# Mutating an antibody Fv against acyl carrier protein

The target is acyl carrier protein from Bacillota: MNNVEMKVVSILKEYSDKKDLSGAQILNNDFRGLGVNSLNFIKIVVAIEEEFDIVFDDSQINYELFGNVQDIVSLVEKELNNKEE

The starting Fv, with heavy (H:) and light (L:) chains each numbered sequentially, is: VH: DVQLQESGPSLVKPSQTLSLTCSVTGDSKNIIFWSWIRKFPGNRLEYMGYVALFGSTYYNPSLKSRISITRDTSKNQYYLDLNSVTTEDTATYYCANSNLKYWGQGTLVTVSA VL: DIVLTQSPATLSVTPGNSVSLSCRASQSVKRFLHWYQQKSHESPRLLIKAASKLASGIPSRFSGSGSGTDFTLSINSVETEDFGMYFCQQFREMPDTFGGGTKLEIK

Predicted structure:
Amino acid sequence: MNNVEMKVVSILKEYSDKKDLSGAQILNNDFRGLGVNSLNFIKIVVAIEEEFDIVFDDSQINYELFGNVQDIVSLVEKELNNKEE
Amino acid sequence: DVQLQESGPSLVKPSQTLSLTCSVTGDSKNIIFWSWIRKFPGNRLEYMGYVALFGSTYYNPSLKSRISITRDTSKNQYYLDLNSVTTEDTATYYCANSNLKYWGQGTLVTVSA
Amino acid sequence: DIVLTQSPATLSVTPGNSVSLSCRASQSVKRFLHWYQQKSHESPRLLIKAASKLASGIPSRFSGSGSGTDFTLSINSVETEDFGMYFCQQFREMPDTFGGGTKLEIK
């Protein structure tokens, strides 16, 4: 796993009720299957924004539309690769 | 604002364990990962590893089983133990958050007989 | 591990002139590269985030460019407070790695 994947997985693991999953199991899981409710989703987003020093657009982050953990990783990588300040 | 401060011995003998403390003050509630980095003589920087708020760790493979990073969240302190040191471990040691935005001032540790 | 090679090792400049510092990665790090300044007896200070984004509180005479394997830090009209060490750091793959640094010194 690369740096973004490892840190996103670790943040999700901190807020998941499924503490025993491996990093690979978390990365390939539906994020709701990790037991993350809407309140903890917000905490996860804030922790990710702090760790990567980024700000997500509200249209990009939606608890009800977000599918899997890899979507979060892709969004973080997109924001980090964005040339716009 | 977040402030970090390293403390510990400045001189350690070969084969002993180097033990350092990082004390964190300020608003750190959203910071999950706390890292150790060292700078060797000659300005080479090495990322050593991190500990997360609830205890998960990452260690640079170059340090293998010699390194341990732990925390005491009640004191807002993070600890580095580096076992079986040699003179090649002489460096300035820094603690930082894992995105390396906030750094401590650094502490020079000399490993010498 | 991804190796970062910085050049030149030392760069002498008269204040008021502009300079460019190079960082090259052994494999693509995309834009996952930071630049730091470190003056004598100080901790590193983040200058440029993610190849080109100016960090908070950093003067606009600093800028960054590049992606993939080739990166440049530019300082327009160097000031006396700018002398010191400059490091690049990749955060694409763990462990994070650093370049060997460029020393910016007065000519």

All structures and binding effects described here are computed, not measured.

Variant 1. With H:I31T, predicted binding to the target is about unchanged. H:Ile31, in CDR-H1, rests against target Glu50, whereas the smaller threonine only grazes it. Neighboring H:Ile32 gains contact with target Glu14, which may offset the loss. The starting design remains the template, the best design so far and the basis for the next mutation.

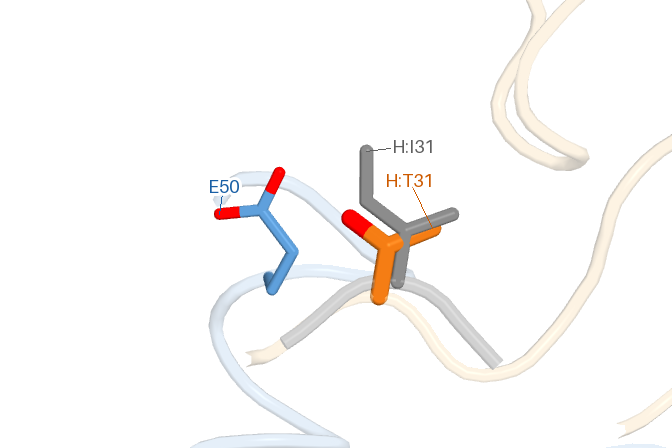
H:I31T beside target Glu50, with the old side chain in gray, the new one in orange and target residues in blue. Dashes in these pictures mark polar contacts in a single prediction; the text follows the consensus of the predictions, so the two can differ.

Variant 2. Put simply, L:M94H is predicted to make this binder stick far less tightly. L:Met94, in CDR-L3, lies against target Asn3 and Met6. With histidine the complex cannot be modelled reliably, so its contacts are unknown. A rigid ring may fit poorly where a flexible chain can adapt. The mutation is dropped.

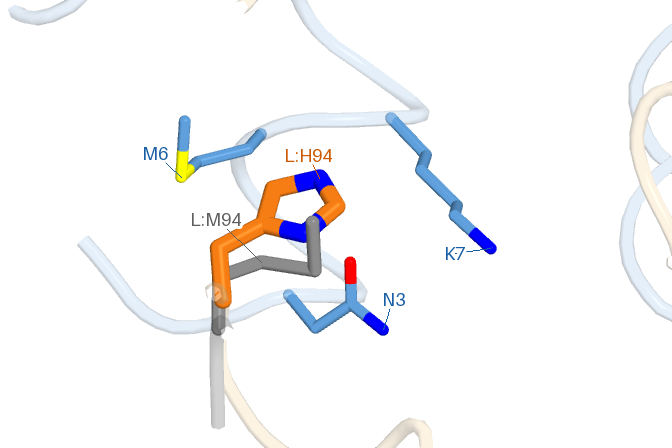
L:M94H with target Asn3, Met6 and Lys7.

Variant 3. Owing to H:S98T, the modelled complex weakens sharply. H:Ser98, in CDR-H3, hydrogen-bonds to target Glu51 and, through its backbone, to target Lys7. Threonine yields no dependable structure. Since it retains a hydroxyl, the likely difficulty is its extra methyl group crowding a tight site. The template is unchanged.

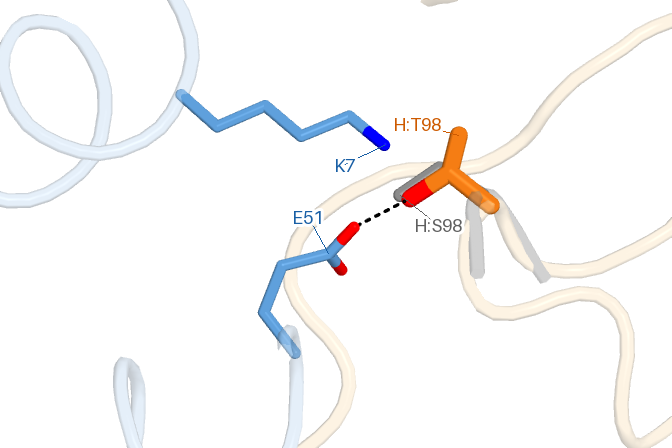
H:S98T with target Lys7 and Glu51.

Variant 4. Taken on its own, L:M94S appears to favor binding in the prediction. Serine keeps methionine's contact with target Met6 but gives up its packing against Asn3. Elsewhere, H:Tyr50 gains a hydrogen bond to target Ser10 and L:Phe32 meets target Val4, while H:Asn30 parts from target Glu50 and H:Phe33 from target Lys7. A small residue may let the Fv settle differently against this helix, a reading consistent with the histidine result. This variant becomes the template.

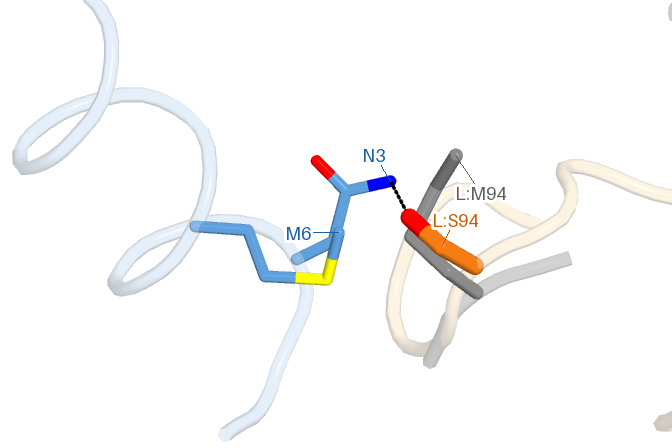
L:M94S with target Asn3 and Met6.

Variant 5. Following H:S98G, the complex is predicted to be more stable. Glycine gives up serine's hydrogen bond to target Glu51 but restores the backbone bond to Lys7, which the template lacks, and the backbone of H:Asn99 now bonds to Glu51. H:Asn30 and H:Phe33 recover their lost contacts, although H:Tyr50, H:Ala52 and L:Phe91 lose links to target Ser10, Glu14 and Asn3, respectively. Together with the threonine result, this suggests that close backbone approach matters more here than a hydroxyl. The mutation joins L:M94S in the template.

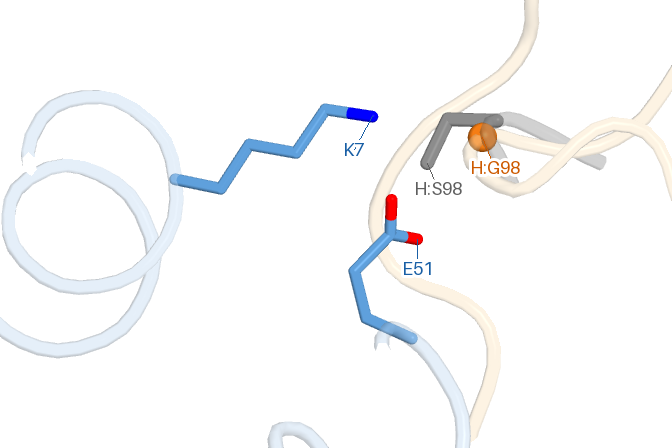
H:S98G with target Lys7 and Glu51.

Variant 6. After L:F91I, predicted binding is reduced. L:Phe91, in CDR-L3, leans on target Leu80, and isoleucine exchanges that nonpolar contact for a backbone hydrogen bond to target Asn3. CDR-H2 gains contacts with target Ser10 and Glu14, but H:Lys101 loses its salt bridge to target Asp53. The gains apparently fail to cover the losses, and the template keeps phenylalanine.

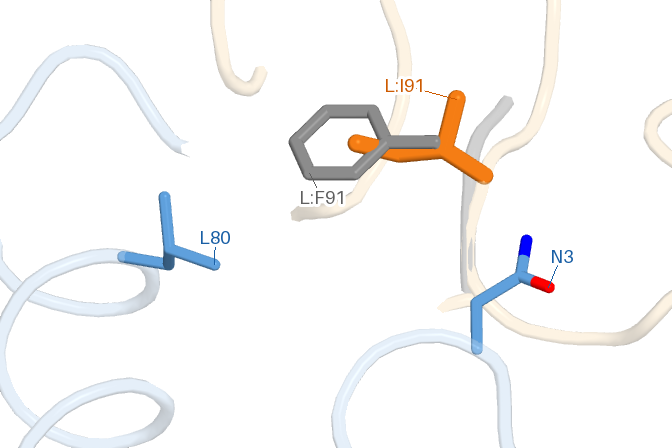
L:F91I with target Asn3 and Leu80.

Variant 7. With H:I32F, the binder is expected to stick about as tightly as before. H:Ile32, in CDR-H1, touches target Ile11 and Ala47. The larger ring also reaches target Glu14 and Tyr15, and the backbone of H:Ser56 gains a hydrogen bond to Glu14. The contacts do not explain why this broader footprint brings no benefit. Isoleucine stays.

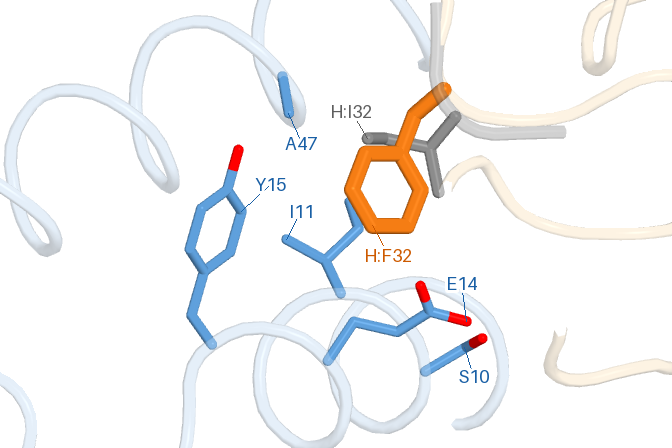
H:I32F with target Ser10, Ile11, Glu14, Tyr15 and Ala47.

Variant 8. Owing to H:N99T, the computed complex weakens greatly. H:Asn99, in CDR-H3, hydrogen-bonds to the backbone of target Glu50 and Glu51, and also holds Glu51 through packing and its own backbone. The threonine variant cannot be placed on the target with confidence. Its short, branched side chain probably cannot reproduce the reach and geometry of the amide. Asparagine is retained.

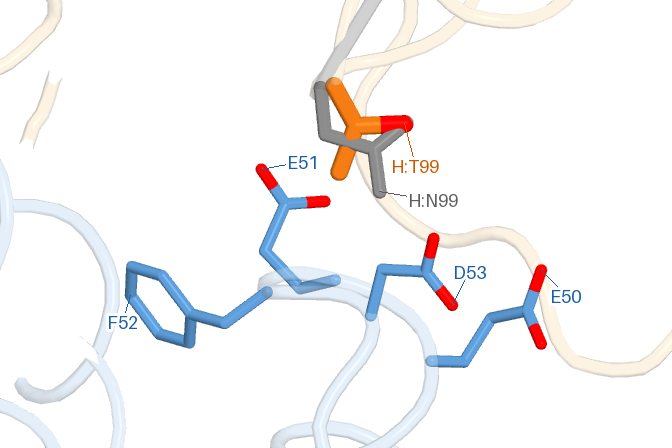
H:N99T with target Glu50, Glu51, Phe52 and Asp53.

Variant 9. Taken on its own, L:A50L appears to disfavor binding in the model. L:Ala50, in CDR-L2, only brushes target Leu80, and leucine makes fuller contact. However, the salt bridge from H:Lys101 to target Asp53 disappears, as does the hydrogen bond from L:Lys53 to the backbone of target Glu79. The added bulk may displace these polar pairs, at a cost that easing the repulsion between L:Arg31 and target Lys83 does not repay. Alanine stays.

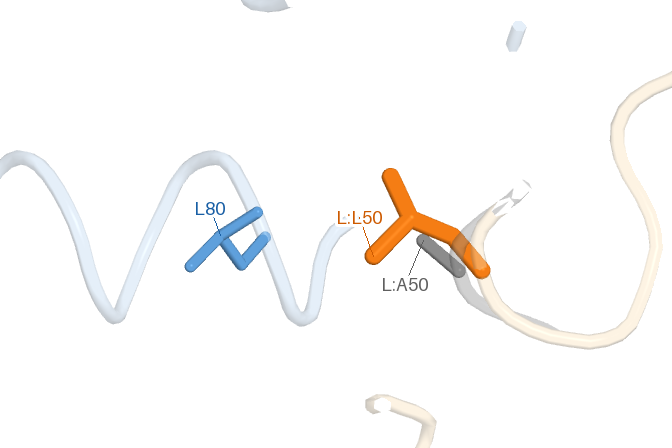
L:A50L with target Leu80.

Variant 10. Following L:F91S, the modelled complex is less stable. Like isoleucine, serine makes a backbone hydrogen bond to target Asn3 and loses Leu80. The bond from H:Gly98 to target Lys7 and the salt bridge from L:Lys30 to target Glu77 also go, though L:Arg31 again moves clear of the charge on target Lys83. Lost packing against Leu80 is a plausible common cause. The template is unchanged.

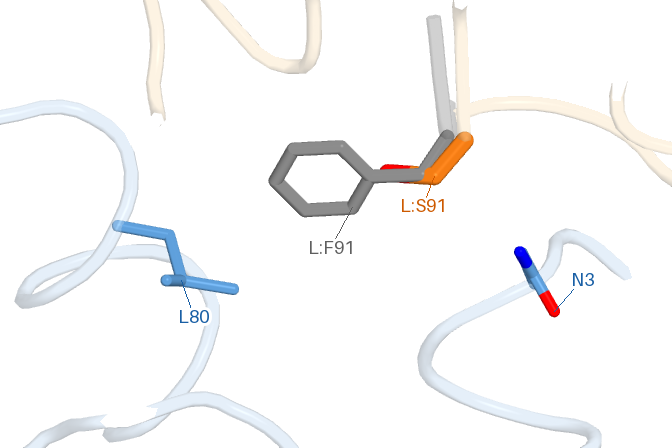
L:F91S with target Asn3 and Leu80.

Variant 11. After H:F33L, predicted binding is improved. At this CDR-H1 position, leucine preserves phenylalanine's contacts with target Lys7, Ile11 and Glu51 but vacates Ser10. H:Tyr50 now sits against that serine and hydrogen-bonds to it, and H:Ala52 regains target Glu14, while H:Asn30 loses target Glu50. The smaller hydrophobic residue seems to cover the same central patch while leaving room for CDR-H2. This variant becomes the template.

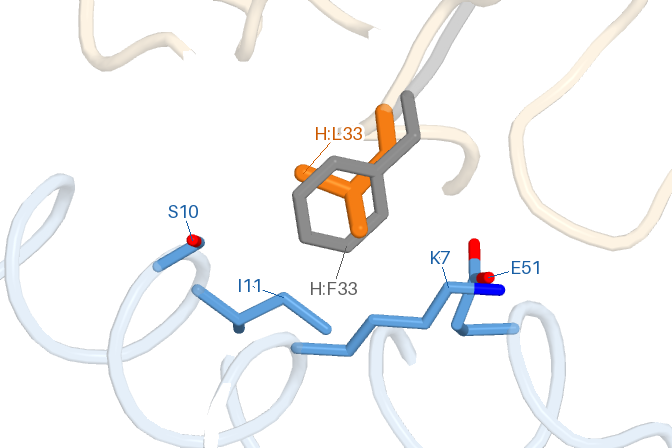
H:F33L with target Lys7, Ser10, Ile11 and Glu51.

Variant 12. Put simply, L:R31K is predicted to make the binder stick less tightly. L:Arg31, in CDR-L1, lies along target Asn81 and Lys83, despite the latter's like charge. Lysine touches only Asn81. The packing offered by arginine's broad guanidinium group may be worth more than the repulsion costs. Arginine is retained.

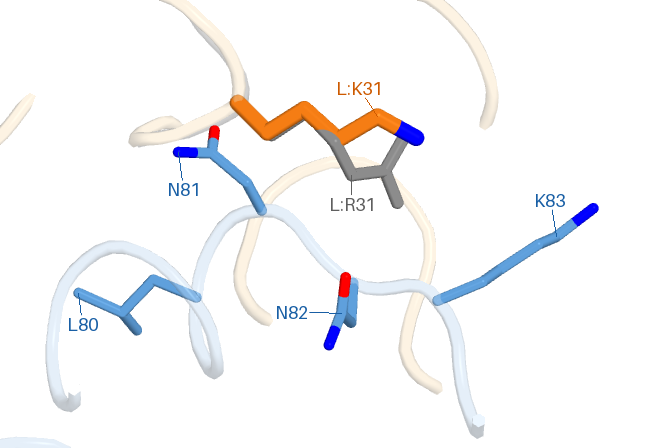
L:R31K with target Leu80, Asn81, Asn82 and Lys83.

Variant 13. With H:F54L, the computed complex stays about as strong as before. At this CDR-H2 position, both residues rest against target Glu14 and hydrogen-bond to it through their backbone, so the aromatic ring seems dispensable. The template keeps phenylalanine.

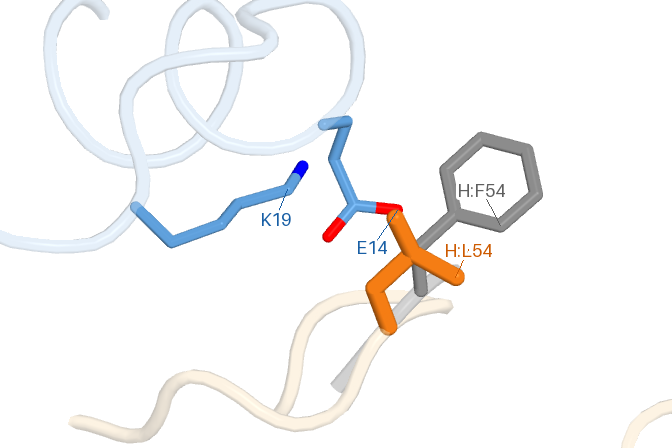
H:F54L with target Glu14 and Lys19.

Variant 14. Taken on its own, L:F91L is predicted to disfavor binding. Leucine loses the contact with target Leu80 and merely skims Asn3. Since isoleucine and serine also fall short, hydrophobicity alone seems insufficient, and reaching Leu80 probably depends on the ring's length and shape. The mutation is dropped.

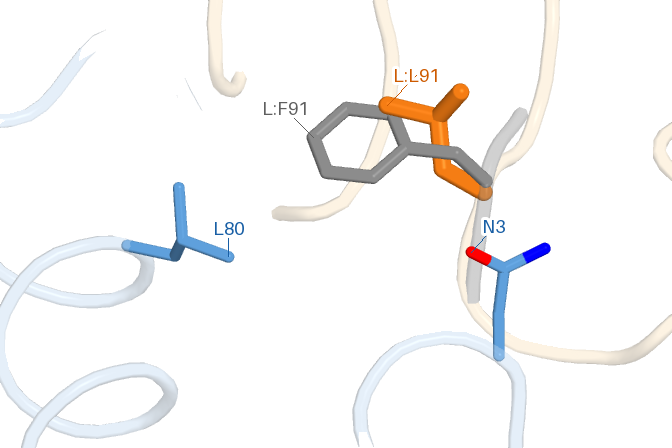
L:F91L with target Asn3 and Leu80.

Variant 15. Following H:L53S, the complex is predicted to be about equally stable. Leucine and serine alike make only glancing contact with target Glu14, which suggests that this CDR-H2 side chain contributes little. The template is unchanged.

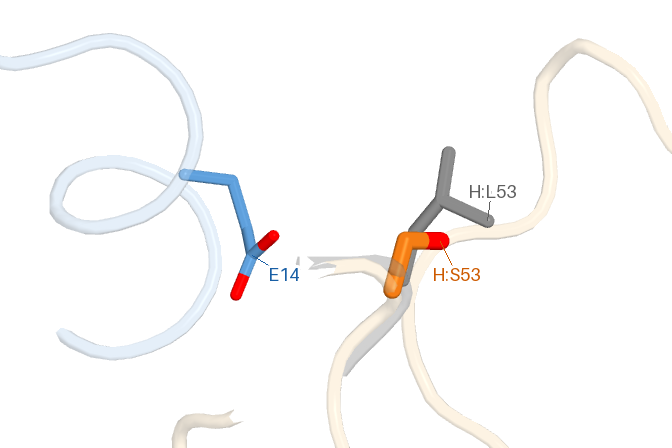
H:L53S with target Glu14.

The best design overall is variant 11, which carries L:M94S, H:S98G and H:F33L. Its interface is modelled with confidence, and it is predicted to bind far better than the starting Fv.

Its sequence is: VH: DVQLQESGPSLVKPSQTLSLTCSVTGDSKNIILWSWIRKFPGNRLEYMGYVALFGSTYYNPSLKSRISITRDTSKNQYYLDLNSVTTEDTATYYCANGNLKYWGQGTLVTVSA VL: DIVLTQSPATLSVTPGNSVSLSCRASQSVKRFLHWYQQKSHESPRLLIKAASKLASGIPSRFSGSGSGTDFTLSINSVETEDFGMYFCQQFRESPDTFGGGTKLEIK

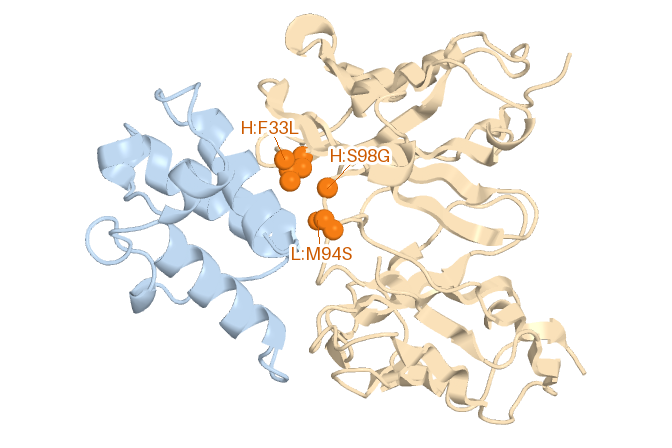
The whole final complex, with the target in pale blue, the binder in pale orange and the side chains that differ from the start as orange spheres.

Against this target, the predictions favor compact residues facing the N-terminal helix: serine at L:94 by target Asn3 and Met6, glycine at H:98 by Lys7, and leucine at H:33 over Lys7 and Ile11. This arrangement appears to leave room for H:Tyr50 to bond with target Ser10 and for CDR-H2 to engage Glu14.

Elsewhere they favor specific shapes: the amide of H:Asn99 at the backbone of target Glu50 and Glu51, the ring of L:Phe91 on target Leu80, and L:Arg31 along target Asn81 and Lys83. Positive side chains complement the acidic surface, with H:Lys101 and L:Lys49 at target Asp53, and L:Lys30 and L:Arg92 at target Glu77.

The mutations tried at H:31, H:32, H:53 and H:54 make little predicted difference. The predictions argue against threonine at H:98 or H:99, histidine at L:94, leucine at L:50, lysine at L:31, and removing the ring at L:91.